The target is gamma-glutamylcyclotransferase from Pseudomonadota.

Target sequence: MSKIAVIGFGSLLWDLDDLAPKVSGKWKMYEGPVLPLEFSLVSKKRHFALALVIDYLDGAPCPTCVIDSIRSDISASVADLAERERMAPSNIGFIDRDSGQSHSHRKETQETFWRWIKDTDYSGAVWTDGERNFETMAGKRFNLTTAQDHLWSLKGVSLEEARRYIREAPSQVQTPLRKALEDSPWWHHEPED

Starting minibinder sequence: MNLFDDFDLDKDYSSPEELVEQIIRYYRENHAQDGSFSEEEMLAFQDFVSKARRVFREKKAAQ

Here is the predicted structure of the unmutated complex.
Amino acid sequence: MSKIAVIGFGSLLWDLDDLAPKVSGKWKMYEGPVLPLEFSLVSKKRHFALALVIDYLDGAPCPTCVIDSIRSDISASVADLAERERMAPSNIGFIDRDSGQSHSHRKETQETFWRWIKDTDYSGAVWTDGERNFETMAGKRFNLTTAQDHLWSLKGVSLEEARRYIREAPSQVQTPLRKALEDSPWWHHEPED
Amino acid sequence: MNLFDDFDLDKDYSSPEELVEQIIRYYRENHAQDGSFSEEEMLAFQDFVSKARRVFREKKAAQ
């Protein structure tokens, strides 16, 4: 039987939402490919908090997680994840060993998944293939200083969401920004001014 | 160039999870953490992880 992996590395790990009835079993925390990840996506729907994204410019290698889809058809799995992410299907990456077809915004990502899947029993995989947008949304180059300035500017529910989203990511996902924030007293304490 | 020249694949890792954790730790300890991750590095990284997983499985099957 075809077996399709759903790849997780961000909020999917603690909030399956609409995807919950479309998957089975538990997250396998280290079974996915290693991908370069960073919090370089500004999410308007999360009150301008920073979200985790595949990022070849500023990301660092992180393990990713797998949960089994209930689907045997890759198109159905793509649709399930697109619905949960509230994304166009073109922003859902996939590989399909049965057809030989694949999709990602980046060839590097497709090749990584093809190399990973050969050592598994999966017939295909789907993942959130969003693109980093920090420069467009913040009007500045992403780096540890500008990203922290962005987070510093957040207030109220926006700051609460940003803290939760970064702190609730799996501990195995250690991006450069997450490491810098762990060393930053302002991130852990109320502003003194 | 090989990112993992001195990584010990012969060590008796307790689980695939420990193996992956150790590979990532090795990378972090032996490379600058400037956030740069080229296409060549990404592919080499995944090739090594795949190889390491195969070696781990073969070693466990022989036990």

All structures and outcomes here are computed predictions, and none was measured in an assay.

The first design carried I24W and was predicted to bind more weakly than the starting sequence. In the binder's first helix, I24 had rested against the target's P63. Tryptophan left that proline for the target's Q172 and Q174, while the binder lost a hydrogen bond from its E21 to the target's Y30 and the packing of its D47 against the target's R115. The ring may have been too bulky for the space beside P63. The start remained the parent sequence, the one on which further mutations were made.

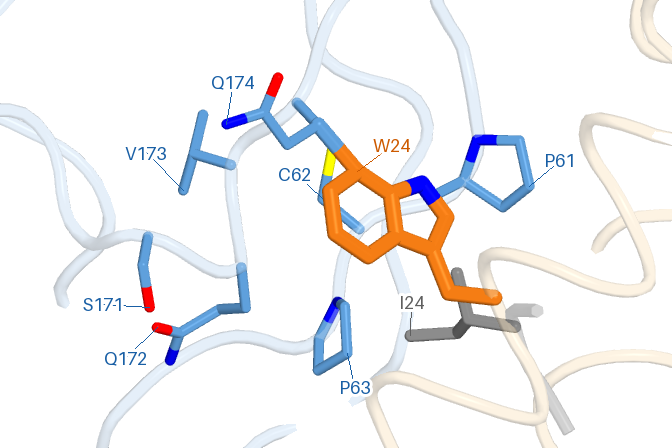
I24W near target P63, Q172 and Q174, with the old side chain in gray, the new one in orange and target residues in blue. In every panel, a dashed line is a polar contact in that particular model; a bond that most other predictions lack is treated as absent in the text.

Q46N, in the binder's second helix, gave a predicted gain. Glutamine had formed a hydrogen bond to the backbone of the target's V34 and touched its P33 and T112. Asparagine, one carbon shorter, kept the hydrogen bond and the T112 contact, and lay against V34 in place of P33. The binder's E17 also picked up the target's M29. The shorter amide probably fitted more comfortably beside this strand of the target, and Q46N became part of the parent sequence.

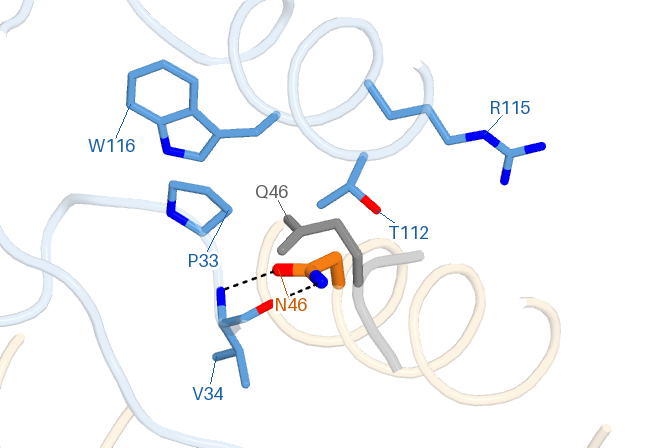
Q46N with target P33, V34, T112, R115 and W116.

Combining R28Y+F37Y+N46F produced a large predicted loss. Phenylalanine at binder position 46 contacted the target's P33, V34, R115 and W116, but its side chain could not hydrogen bond to the V34 backbone. The binder's R28 had bonded to the target backbone at P61 and Q174, and tyrosine kept only the Q174 bond. In the binder's loop, Y37 stayed on the target's P36 but exchanged P61 for Y56 and L57. The whole binder shifted as well, so the three new rings may have forced a poorer fit, though their effects could not be separated.

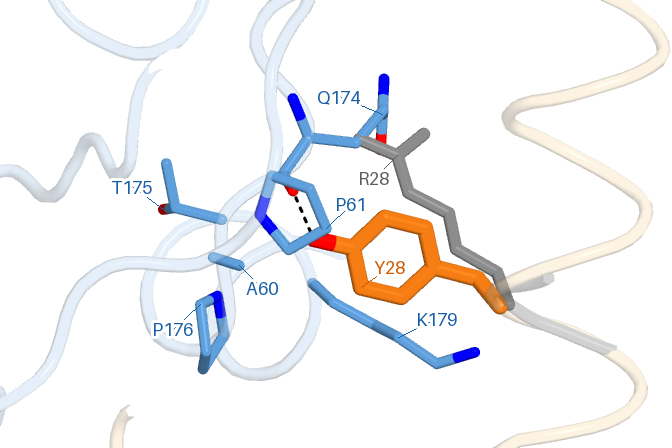
R28Y near target P61, Q174 and K179, with the old binder laid onto the new pose.

With Q22E+R25D+M42L, predicted binding was essentially unchanged. Binder positions 22 and 25, in the first helix, had no lasting contact with the target before or after. In the second helix, M42 had reached the target's P36, Y56, E108 and T112, whereas leucine held only P36 and Y56. The binder's N46 also slipped off the target's T112. A more compact hydrophobic residue seemed adequate at 42, but the parent sequence stayed as it was.

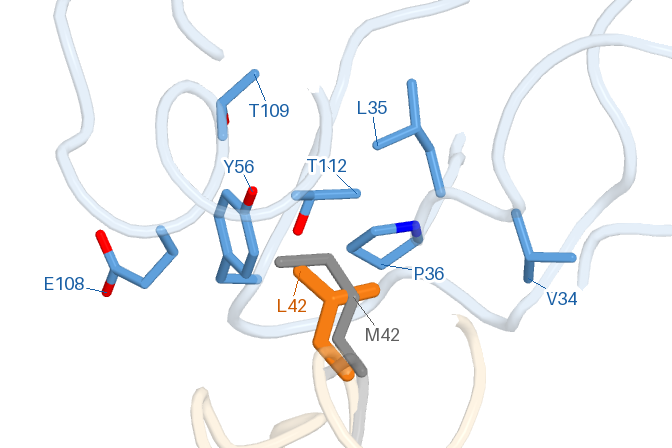
M42L among target residues including P36, Y56, E108 and T112.

The design with E21F+N46V+D47R was far inferior by the score. The binder's F21 kept its contact with the target's Y30 and added P63 and Q172. Valine at 46, however, touched only the target's T112 and gave up the hydrogen bond to V34. The binder's D47 had formed a salt bridge with the target's R115, and arginine put a second positive charge there instead. The missing bond and the repulsion were both plausible costs, although neither was isolated here.

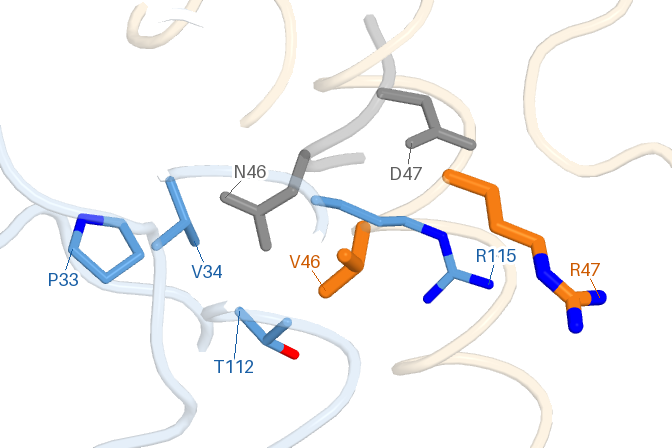
N46V and D47R beside target P33, V34, T112 and R115.

On its own, I24M was computed to be neutral. Isoleucine in the parent sequence touched the target's V34 and P63, while methionine touched just P63. The binder's R28 lost its bonds to the target backbone at P61 and Q174, and its E17 moved off the target's M29. The contacts did not explain why these losses came at no clear cost, though a flexible chain may be easier to accommodate here than tryptophan. The parent sequence was retained.

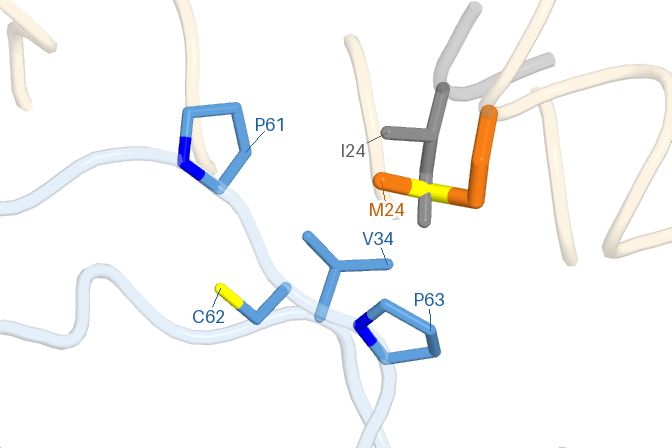
I24M with target V34, P61, C62 and P63.

L43Q was expected to make a weaker binder. From the second helix, leucine had leaned on the target's E111 and R115. Glutamine replaced that packing with hydrogen bonds to the target's T112 and R115, and several contacts elsewhere were rearranged. Charged residues have carbon stems that a leucine can cover, and new hydrogen bonds must compete with those made to water, so this was probably a poor trade.

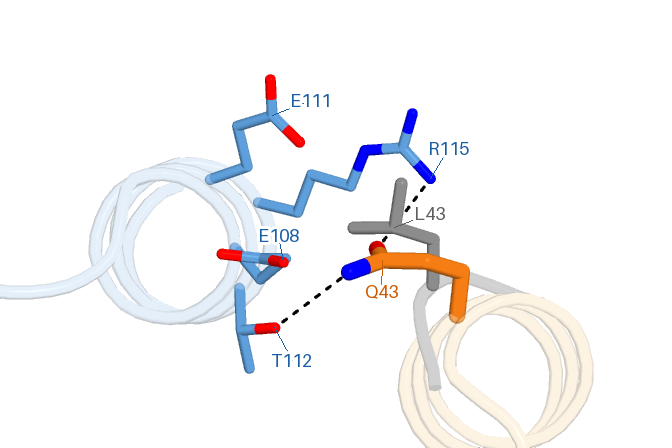
L43Q facing target E108, E111, T112 and R115.

At the same position, L43E was computed to be unfavorable. Glutamate stayed against the target's R115 and formed a salt bridge with it, but lost the contact with E111. Its negative charge may also have been unwelcome near that acidic target residue. Together, the two polar substitutions suggested that hydrophobic packing was worth more at 43 than a polar partner for R115, and leucine stayed.

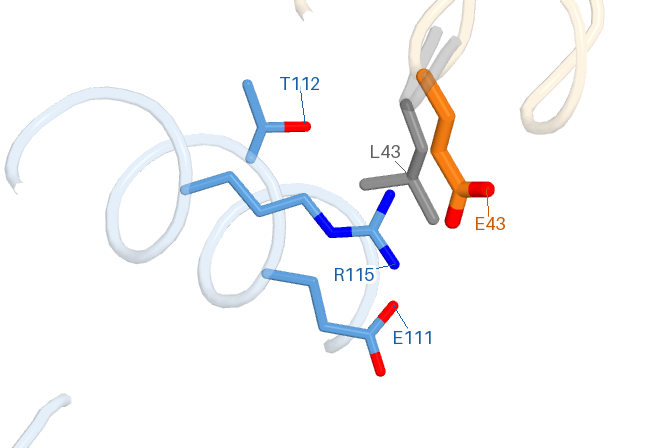
L43E facing target E111, T112 and R115.

N46E came out inferior to the parent sequence by the score. Glutamate formed a salt bridge with the target's R115, abandoning the hydrogen bond to its V34 backbone and the contacts with V34 and T112. The binder shifted, and its R28 lost its bonds to the target backbone. A charged carboxylate cannot donate a hydrogen bond as an amide can, which may be why it left the strand.

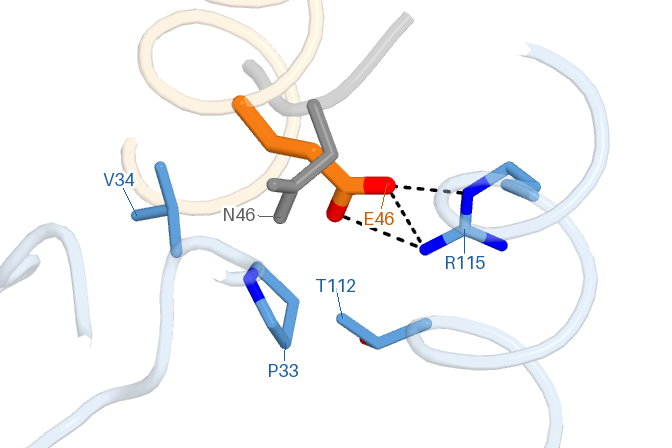
N46E with target P33, V34, T112 and R115.

The combination E39Y+N46D+S50Q was predicted to bind much more weakly. Tyrosine at binder position 39 removed a negative charge near the target's E108 and hydrogen bonded to its E111, which looked helpful in itself. Glutamine at 50 traded serine's hydrogen bond to the target's D119 for contact with W116. Aspartate at 46, despite being nearly the same shape as asparagine, behaved like glutamate and left the target's V34 for R115. That pointed again to the amide, although the other two mutations could have shared in the loss.

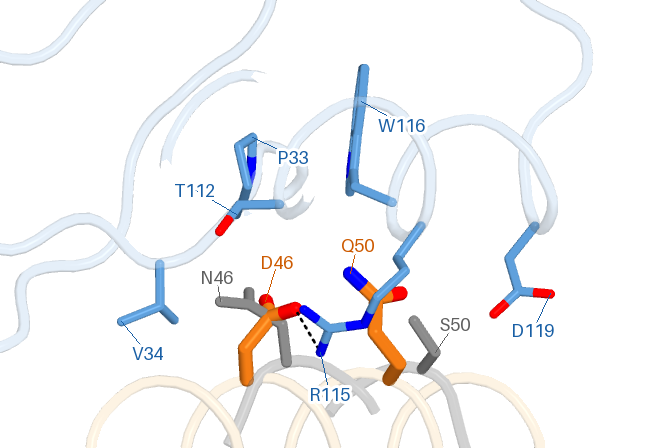
N46D and S50Q with target residues including V34, R115, W116 and D119.

P16I+I24M+M42L was predicted to bind more tightly. In the binder's first helix, P16 had made no steady contact, and isoleucine only grazed the target's Y30 and E31. The binder's M24 lay on the target's P61 and P63, where isoleucine had met V34 and P63, and its L42 again kept P36 and Y56. Elsewhere, the binder's V20 reached the target's P63, and its R57 formed a salt bridge with the target's E31.

I24M alone had been neutral, as had the earlier design containing M42L. Replacing the proline may therefore have helped the helix settle, but P16I was never tested alone, and the gain could have needed the combination. All three mutations entered the parent sequence.

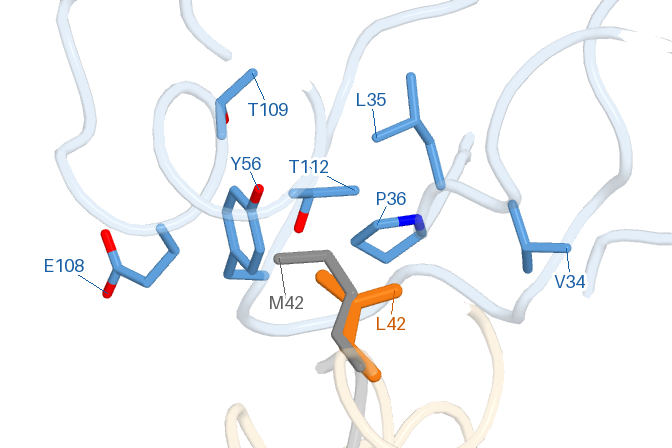
M42L near target V34, P36, Y56, E108 and T112.

On this background, N46Y was computed to be strongly unfavorable. Tyrosine lay against the target's R115 and W116 and hydrogen bonded to their backbone, but both the bond and the packing with V34 disappeared. The binder's L43 also lost touch with the target's E111. As a single mutation, this was good evidence that new contacts with the target's helix did not make up for a small amide on its strand.

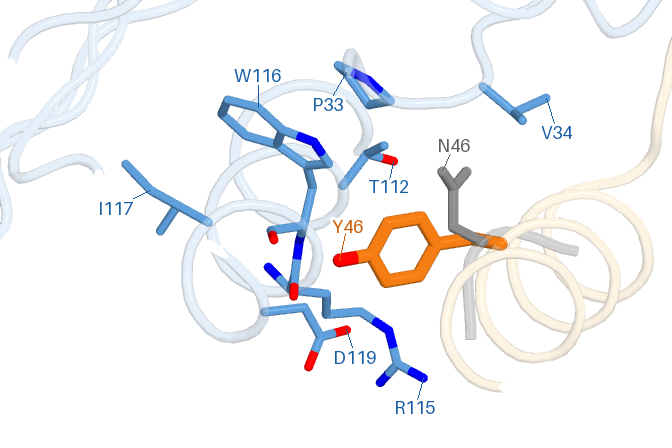
N46Y among target residues including V34, T112, R115 and W116.

F45I, in the second helix, was superior by the score. Isoleucine touched the same target residues as phenylalanine, V34 and P61, and the differences appeared around it. The binder's M24 gained the target's V34 and its L42 gained P61, while its E39 and L43 stopped packing against the target's E108 and E111, respectively. The smaller side chain may have let its hydrophobic neighbours close in on this patch. F45I was carried forward into the parent sequence.

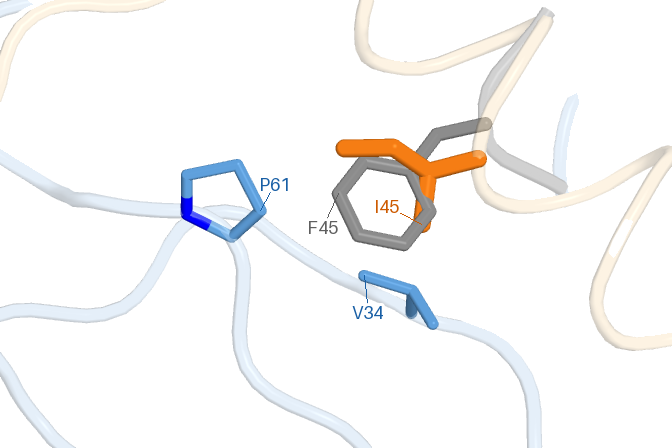
F45I against target V34 and P61.

R54N made no appreciable difference to predicted binding. Arginine in the binder's second helix had formed a salt bridge with the target's D119, which the shorter asparagine scarcely reached. Salt bridges open to water often contribute little, and that may have applied here. The parent sequence kept R54.

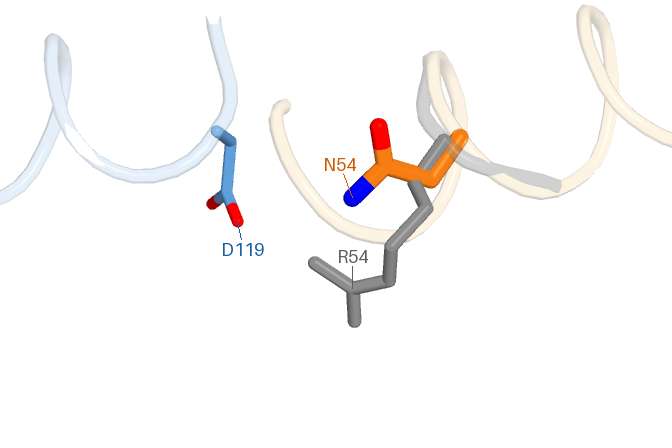
R54N beside target D119.

The D47W design was about level with the parent sequence by the score. Aspartate's salt bridge to the target's R115 vanished, tryptophan found no stable partner, and the binder's S50 lost contact with the target's D119. This charge pair also appeared dispensable, and the large ring was perhaps tolerated because it stayed out of the interface. The mutation was not kept.

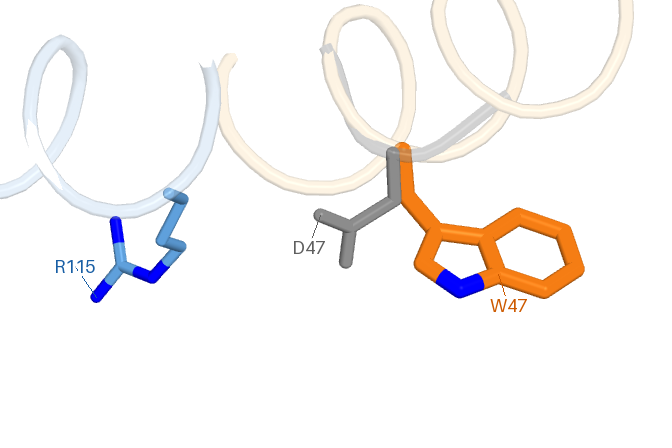
D47W beside target R115.

R25D, in the first helix, brought neither a predicted gain nor a loss. Arginine had only brushed the target's Q172, and aspartate formed a hydrogen bond with it. As in the earlier design containing this mutation, reversing the charge seemed to matter little, as would be expected at the rim of an interface. R25 remained.

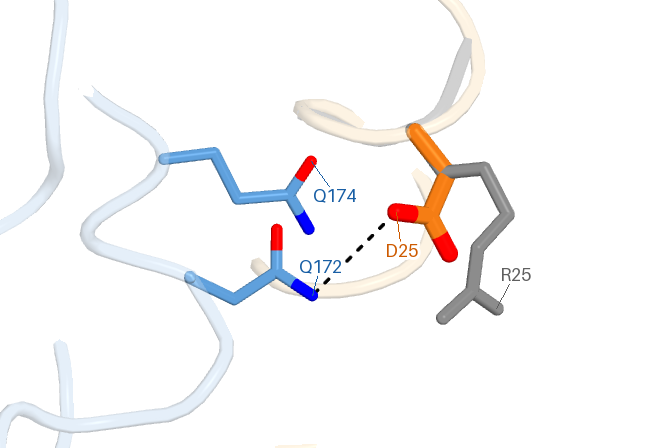
R25D near target Q172 and Q174.

The best design overall carried P16I+I24M+M42L+F45I+Q46N. It was predicted to bind far more tightly than the start, and its interface was modelled with confidence.

Final sequence: MNLFDDFDLDKDYSSIEELVEQIMRYYRENHAQDGSFSEEELLAINDFVSKARRVFREKKAAQ

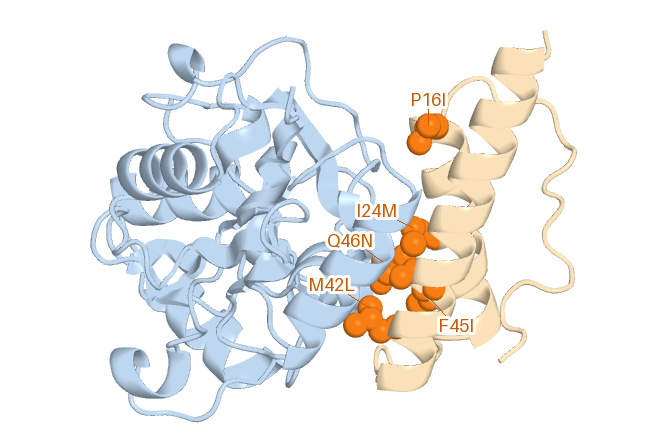
The whole final complex, with the target in pale blue, the binder in pale orange and the side chains that differ from the start as orange spheres.

Taken together, the predictions favored a binder that covered the target's hydrophobic patch of V34, P36, P61 and P63 with medium-sized nonpolar side chains. In the best design these were M24, L42 and I45, supported by the binder's V20, Y27 and F37, while its I16, E17 and E21 lay along the target's loop from M29 to E31. Extra bulk did not help on the patch: isoleucine was preferred to phenylalanine at 45 and to tryptophan at 24.

The clearest preference was for asparagine at binder position 46, hydrogen bonded to the backbone of the target's V34. Glutamine made that bond but ranked lower, and every design with an acidic, aromatic or valine side chain there lost the bond and was predicted to bind more weakly. At binder position 43, the predictions favored leucine against the target's R115 over glutamine or glutamate. Binder positions 25, 47 and 54 tolerated the single mutations tried, though a positive charge at 47, next to the target's R115, remained suspect. Above all, the predictions argued against giving up the V34 hydrogen bond or close hydrophobic packing in exchange for a new salt bridge or a larger ring.